# Mutating a nanobody against an MGMT family protein

The target is an MGMT family protein from Desulfuromonadales.

Target sequence: MAEKKTGLLFQCIYTLVKQIPPGYVCSYGCLAQKVGCTARTVGFALSALPARNDVPWQRIVNSRGMISPRADGGRHQLQRDLLEIEGVCFDGTNRIDLIAHGWNFP

Starting nanobody (VHH), numbered sequentially rather than by an antibody scheme: QVQLQESGGGLVQAGGSLRLSCAASGNIFNIYFMGWYRQAPGKERELVAGIFDDGRTVYADSVKGRFTISRDNAKNTVYLQMNSLKPEDTAVYYCAVVKTDDPSGREWYQYWGQGTQVTVSS

A model of the two together, with the target as the first chain:
Amino acid sequence: MAEKKTGLLFQCIYTLVKQIPPGYVCSYGCLAQKVGCTARTVGFALSALPARNDVPWQRIVNSRGMISPRADGGRHQLQRDLLEIEGVCFDGTNRIDLIAHGWNFP
Amino acid sequence: QVQLQESGGGLVQAGGSLRLSCAASGNIFNIYFMGWYRQAPGKERELVAGIFDDGRTVYADSVKGRFTISRDNAKNTVYLQMNSLKPEDTAVYYCAVVKTDDPSGREWYQYWGQGTQVTVSS
């Protein structure tokens, strides 16, 4: 079933994202490598999350340690706010230090 | 279009309490997150407390144990009980909501209130 295969891939992505603890982040590319997919596919999976979900989607950032631009401003701003409450620091160029905050999956 | 009406700000002495209210009206379906932000002069706006549609709450470390956020789901109103107030809590407090445009939750928008001044005198 085509839906079954897509659903399994997205579930793998969501399962790994759930393992990232507060105060840590992972890039789209790093997560994609762990899953065996592309960073674009990780982006699609996160954008497909329903409004009511338990996946800490805010902990996925780009390889520069930045929140990816989005067409709507609401999710972008909320992502920053949630990360800051979790103790993630942004520098003067809106970058997160991925050495300090990057998550290494076991 | 969402309208946010804040109330409850004012002047209070250190150690005192205030309760802020924020009522959301207009197109209020699919509100995912309601939060209180504050901005002191010369500082960036910061999230102080927030509540998700499933009841989970988040607090800035600087207010944990002193502030409590709660929500009346039927009225789409969020409250911030602020106890043990300190002069450093002095700021304009803004209510904000994050909601989606459609039932699938794929596009999210953020709406802001006008702000209410909280001044804590020593």

Nothing here is measured in a lab: every structure is computed, and every effect is judged from a model's assessment of the interface.

## Aromatic side chains in CDR2 and CDR3

What happens when the binder's Phe52, in CDR2, is mutated to Leu?

Prediction: The candidate is less likely to bind, by the model. Phe52 rests against Leu82 on a target helix, whereas with Leu the model finds no reliable placement for the binder. Both side chains are hydrophobic, so the ring's broad, flat shape may be what matters. The starting sequence remains the working design.

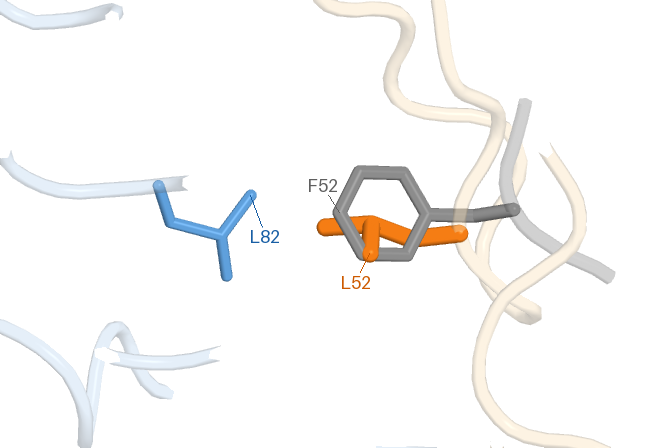
Phe52 to Leu beside target Leu82, with the old side chain in gray, the new one in orange and the target in blue. Throughout, dashed lines are the polar contacts of just the one model drawn; the text follows the consensus of the predictions, so the two can differ.

How does Trp108 to Tyr, in the binder's CDR3, fare?

Prediction: It underperforms in silico and is set aside. Trp108 lies against target Trp57, Arg75 and Leu78. The Tyr complex is too uncertain for its contacts to be read, but a smaller ring plausibly covers less of this patch.

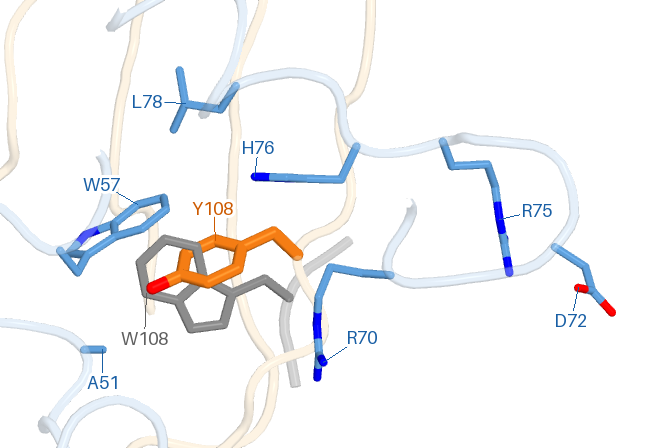
Trp108 to Tyr among target residues including Trp57, Asp72, Arg75 and Leu78.

## Acidic side chains in CDR2 and CDR1

What is the effect of Asp54 to Glu in the binder's CDR2?

Prediction: The modelled interaction gets stronger, and Glu54 joins the working design. The binder's Asp54 has no consistent contact with the target, while Glu just reaches a loop containing the target's Arg52, Asn53 and Asp54. An extra methylene keeps the charge and extends the reach, which may help, although such faint contacts leave the reason uncertain.

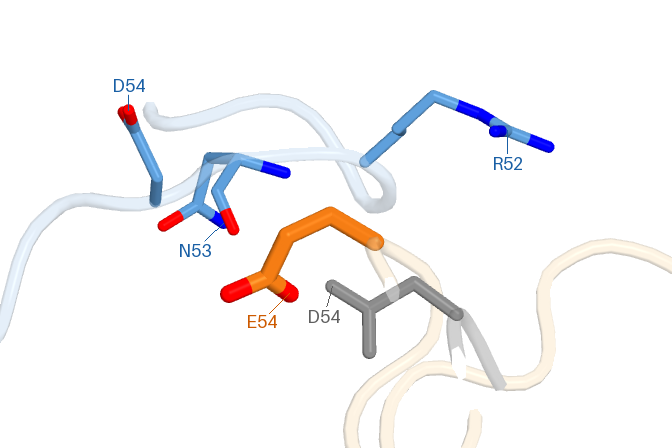
Binder Asp54 to Glu next to the target's Arg52, Asn53 and Asp54.

What follows from Phe33 to Glu in the binder's CDR1?

Prediction: The mutation is predicted to be highly damaging, so Phe33 stays. Its ring sits on target Leu78 and Leu82, and with Glu the model cannot settle on a binding arrangement. A carboxylate is costly to pull out of water, and leucine side chains offer no hydrogen bonds in return, which probably accounts for the loss.

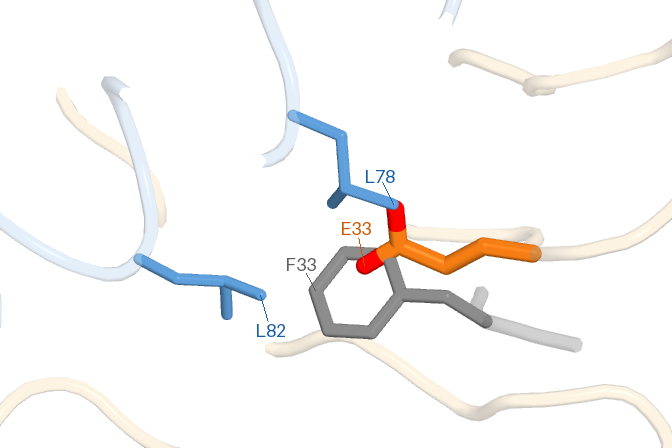
Phe33 to Glu, shown with target Leu78 and Leu82.

## Along the target helix

How does the design respond to Gln110 to Trp in CDR3?

Prediction: This candidate outperforms the working design in silico and replaces it. Gln110 only grazes target Gly74 and Gln77. Trp lies across Gly74, Gln77 and Leu78 and forms a hydrogen bond to the Gly74 backbone. Glycine leaves the helix backbone accessible, which seems to suit a large ring carrying an NH donor. Elsewhere, binder Trp108 gains contact with target Asp72, while binder Val98 loses contact with Leu78.

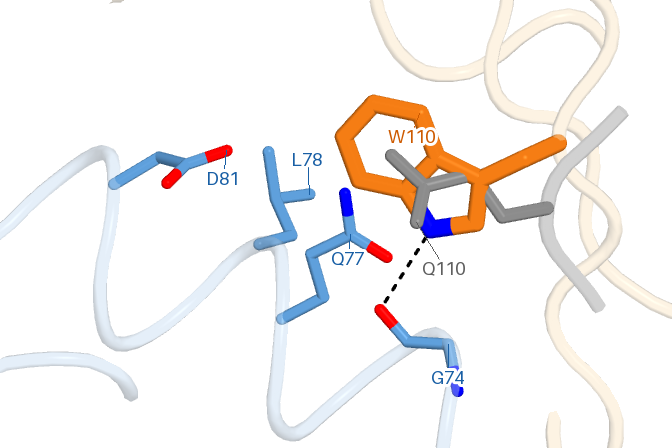
Gln110 to Trp alongside target Gly74, Gln77, Leu78 and Asp81.

What does Phe52 to Tyr do in the binder's CDR2?

Prediction: The modelled interaction gets much weaker, and the mutation is dropped. Tyr meets target Leu82 as Phe does, but a hydrogen bond from the backbone of binder Trp108 to target Asp72 disappears. The added hydroxyl may be awkward to accommodate here, though the local contacts do not explain so large an effect.

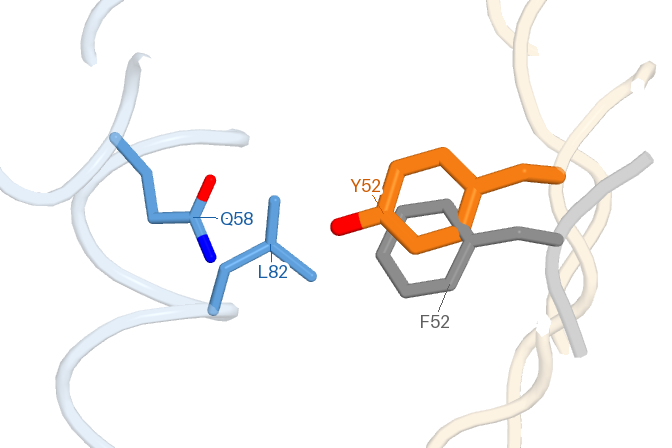
Phe52 to Tyr near target Gln58 and Leu82.

What if the binder's Trp110, in CDR3, is mutated to Ser?

Prediction: By the model, the candidate is less likely to bind, and Trp110 is retained. Ser makes no lasting contact, giving up both the hydrogen bond to target Gly74 and the packing against Gly74, Gln77 and Leu78. Its hydroxyl can form hydrogen bonds, but the side chain is presumably too short to reach the helix.

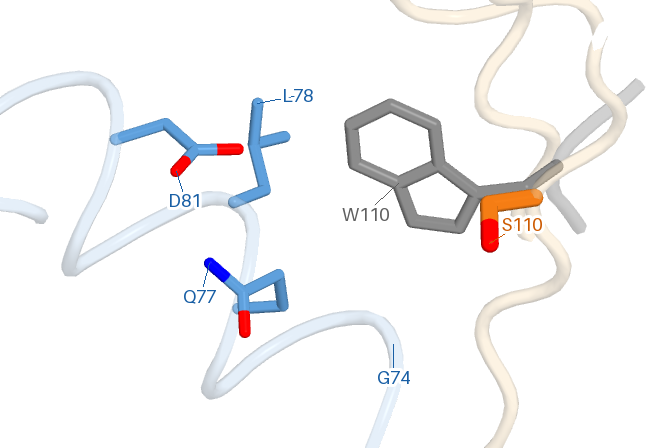
Trp110 to Ser, with target Gly74, Gln77, Leu78 and Asp81.

## The CDR1 and CDR3 surfaces

What comes of Tyr32 to His in the binder's CDR1?

Prediction: The mutation is predicted to be strongly beneficial and is carried forward with Glu54 and Trp110. Tyr32 contacts target Ala51 and Leu78 and hydrogen-bonds to Trp57, whereas His keeps only the Ala51 contact. The gains appear in CDR2: the backbone of binder Asp53 now hydrogen-bonds to target Arg52, and binder Glu54 settles against target Asn53 and Asp54. The smaller ring may let the binder sit closer to that target loop, so a residue can lose contacts while the interface as a whole improves.

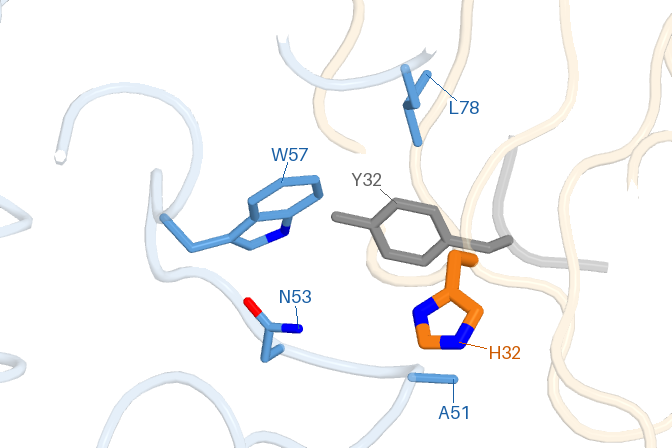
Tyr32 to His amid target Ala51, Asn53, Trp57 and Leu78.

How does Trp110 to Leu, in CDR3, compare with the working design?

Prediction: It underperforms by a wide margin in silico and is discarded. Leu still touches target Gln77 but loses Gly74 and Leu78, and its side chain cannot form a hydrogen bond. Binder Trp108 trades its backbone hydrogen bond to target Asp72 for one to the Gly74 backbone. In CDR2, Glu54 parts from target Asp54, and Arg56 loses its hydrogen bond to the backbone of target Asn53. Taken with Gln and Ser, this suggests that neither polarity nor hydrophobicity alone substitutes for the indole ring.

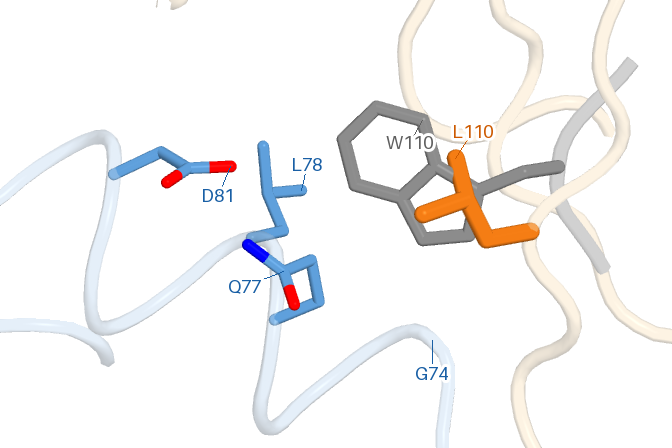
Trp110 to Leu facing target Gly74, Gln77, Leu78 and Asp81.

What is the result of Asn30 to His in the binder's CDR1?

Prediction: The mutation is predicted to be neutral, and Asn30 remains. Either residue only brushes target Ala51, so the new ring probably has little to engage.

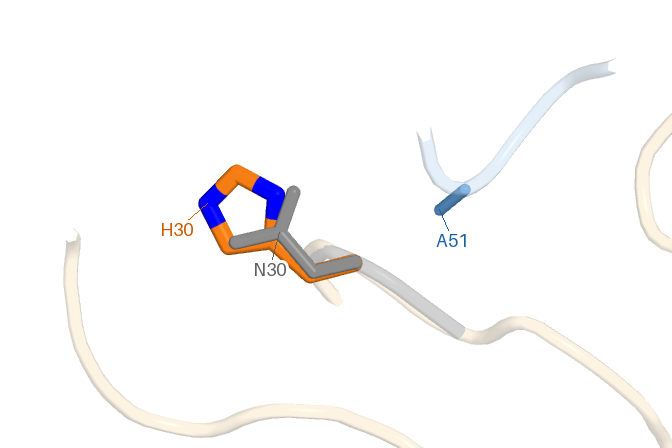
Asn30 to His near target Ala51.

With His32, Glu54 and Trp110 in the binder, what does Trp108 to Tyr do in CDR3?

Prediction: The modelled interaction gets weaker, so Trp108 is kept. Tyr preserves the contacts with target Trp57, Gly74, Arg75 and Leu78 but no longer lies against Asp72, and its backbone hydrogen bond moves from Asp72 to the Gly74 backbone. Binder His32 gains hydrogen bonds to target Trp57 and the Ala51 backbone, apparently without making up the difference. The larger ring seems to span this patch better.

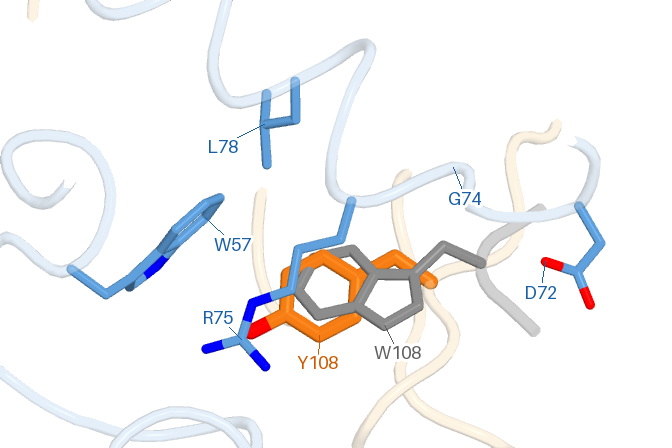
Trp108 to Tyr with target Trp57, Asp72, Gly74, Arg75 and Leu78.

## Across CDR1 and CDR2

How does Ile31 to Val, in the binder's CDR1, turn out?

Prediction: The candidate is about as likely to bind as before, by the model, and is not adopted. Ile and Val both make only glancing contact with target Ala51, so the missing carbon probably costs little buried surface.

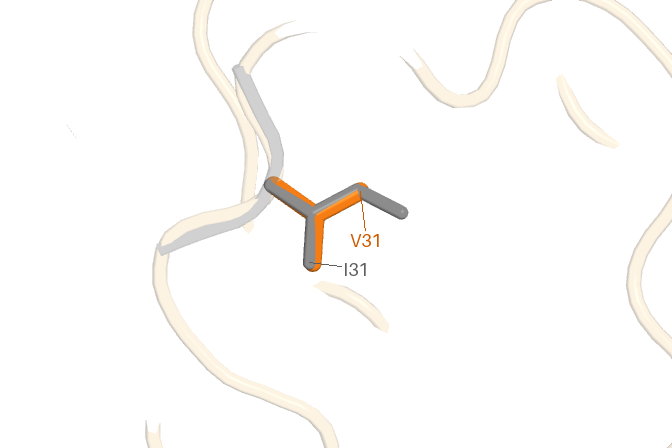
Ile31 to Val, with no target residue near enough to be drawn.

What happens with Tyr59 to Glu in the binder's CDR2?

Prediction: It is predicted to be tolerated, with no gain, so the working design keeps Tyr59. Both residues scarcely reach target Ile85. The same kind of aromatic-to-acid swap is very costly at position 33, which suggests that its price depends on how closely the side chain meets the target.

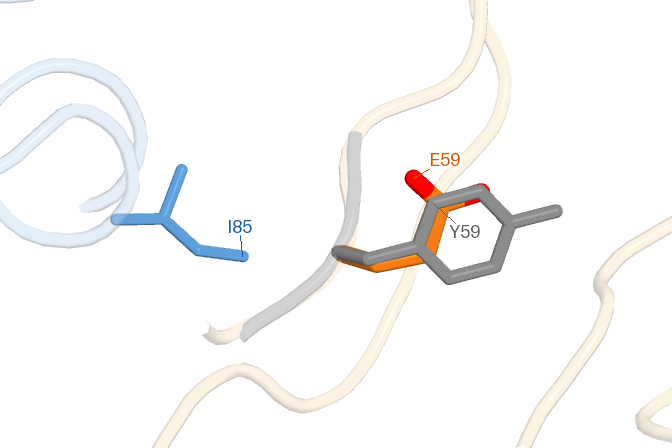
Tyr59 to Glu beside target Ile85.

What is the effect of Phe33 to Gly in the binder's CDR1?

Prediction: The candidate is far less likely to bind, by the model, and is rejected. Gly removes the ring that covers target Leu78 and Leu82, and no dependable complex emerges. Since Gly adds no charge, loss of hydrophobic packing is a likely cause shared with the Glu mutation, though extra backbone flexibility may contribute.

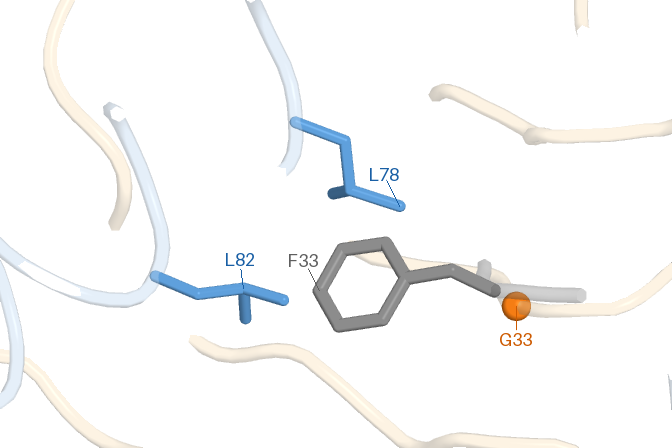
Phe33 to Gly, overlaid on the working design's pose, with target Leu78 and Leu82.

What if the binder's Glu54, in CDR2, is mutated to Asn?

Prediction: The mutation is predicted to be strongly deleterious, and Glu54 stays. Glu lies against target Asn53 and Asp54, while Asn instead hydrogen-bonds to the Asn53 backbone. Binder Arg56 loses its own bond to that backbone and its contact with target Asp54. In CDR3, Trp108 no longer rests on target Asp72, and Glu107 comes close to that like-charged residue. Asp and Asn are both shorter than Glu and both fare worse, so reach seems to matter here, and charge alone is not enough.

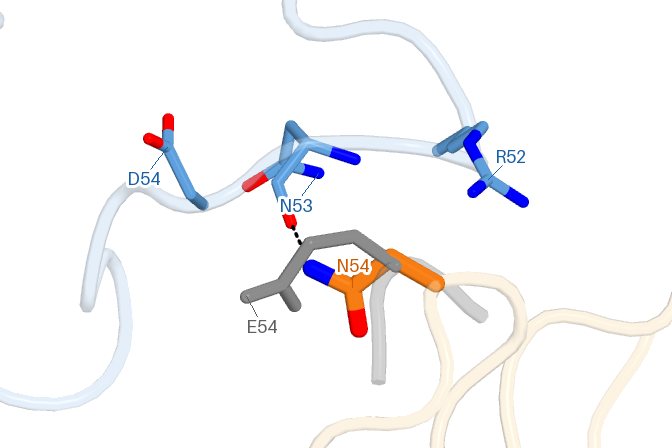
Binder Glu54 to Asn by the target's Arg52, Asn53 and Asp54.

## Side-chain size and shape around the CDRs

How does Val98 to Ala, in the binder's CDR3, fare?

Prediction: The modelled interaction becomes far weaker, so Val98 is retained. In the current working design Val98 again touches target Leu78, but with Ala the model cannot place the binder with confidence. Trimming the branched side chain may leave a gap next to a leucine that binder Phe33, Trp108 and Trp110 also surround.

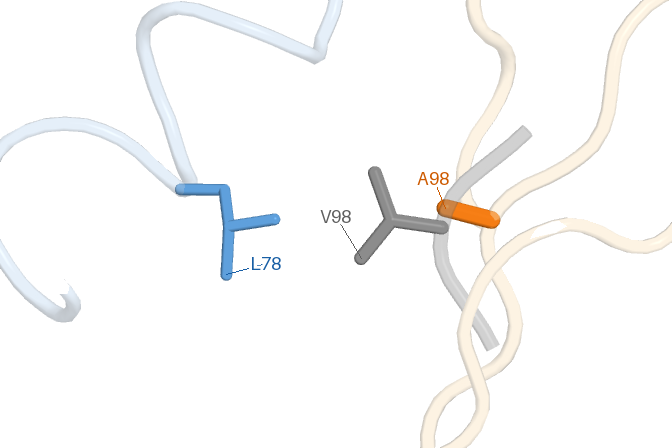
Val98 to Ala opposite target Leu78.

What does Asn30 to Tyr do in the binder's CDR1?

Prediction: The candidate performs on a par with the working design in silico, and Asn30 is left in place. Even this large ring only skims target Ala51, as Asn and His do. The position appears too peripheral for added bulk to help.

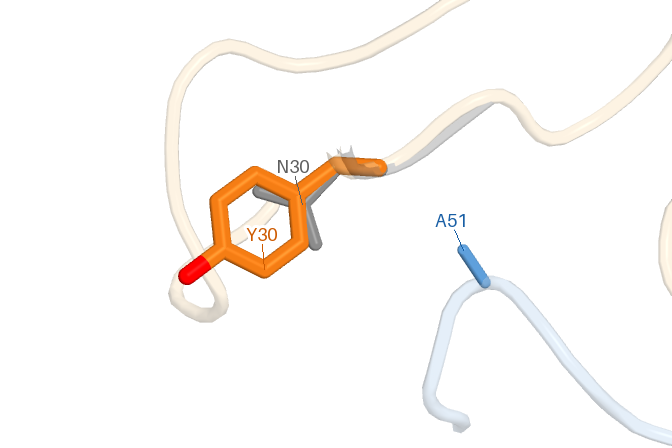
Asn30 to Tyr, shown with target Ala51.

What follows from Arg106 to Lys in the binder's CDR3?

Prediction: The modelled interaction is essentially unchanged, and Arg106 stays. Both side chains are positive and both make marginal contact with target Asp72, so there is probably little for the swap to disturb.

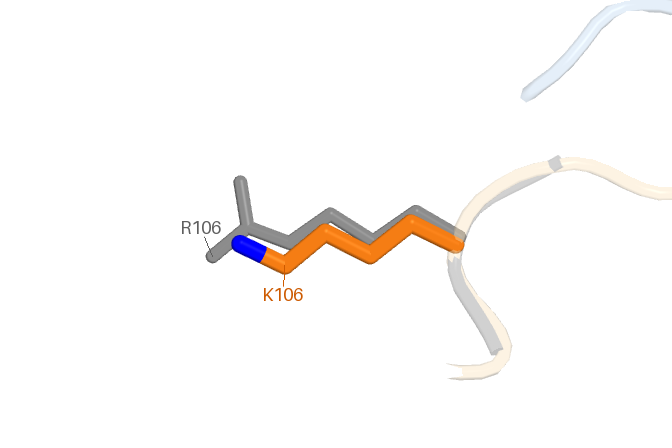
Arg106 to Lys, with no target residue within drawing range.

With His32, Glu54 and Trp110 in the binder, how does Phe52 to Leu fare in CDR2?

Prediction: It is predicted to be severely damaging, and Phe52 is kept. Leu still contacts target Leu82, but neighboring binder Asp53 loses its salt bridge and backbone hydrogen bond to target Arg52. Binder Arg56 also loses its hydrogen bond to the backbone of target Asn53. Given that Tyr does poorly too, the exact shape of Phe may help seat the binder so that polar contacts elsewhere can form.

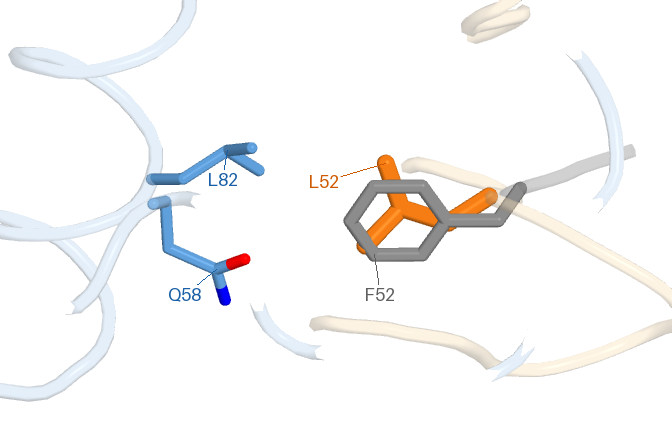
Phe52 to Leu next to target Gln58 and Leu82.

## The whole interface

The best design combines Tyr32 to His, Asp54 to Glu and Gln110 to Trp. By the model it is far more likely to bind than the starting nanobody, and its interface is predicted with confidence.

Final sequence: QVQLQESGGGLVQAGGSLRLSCAASGNIFNIHFMGWYRQAPGKERELVAGIFDEGRTVYADSVKGRFTISRDNAKNTVYLQMNSLKPEDTAVYYCAVVKTDDPSGREWYWYWGQGTQVTVSS

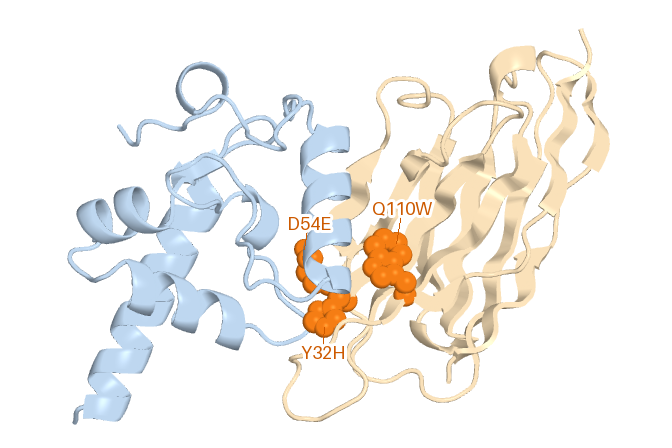
The final complex, with the target in pale blue, the binder in pale orange and the side chains that differ from the start as orange spheres.

## What this target wants from a binder

The predictions favor close hydrophobic cover of the target helix carrying Leu78, Leu82 and Ile85. On the binder, that means Phe33 across both leucines, Phe52 on Leu82 and branched Val98 on Leu78. Binder Leu47, Val58 and Ala60 extend the cover to Ile85, and Tyr37 hydrogen-bonds to target Asp81, although no mutation tests these residues.

Around target Gly74, the model prefers tryptophan at binder positions 108 and 110. Trp108 spans a patch that includes target Trp57, Asp72 and Arg75, while Trp110 combines broad packing with a hydrogen bond to the Gly74 backbone.

At the target loop from Ala51 to Asp54, the favored partners are more polar. The binder offers a compact His32, a long Glu54, an Asp53 that forms a salt bridge with target Arg52, and an Arg56 that hydrogen-bonds to the loop's backbone.

The predictions argue against smaller side chains at binder positions 33, 54, 98, 108 and 110, against an acid at 33, and against even conservative replacements for Phe52. The mutations tried at positions 30, 31, 59 and 106, on the fringe of the interface, are predicted to be tolerated but bring no advantage.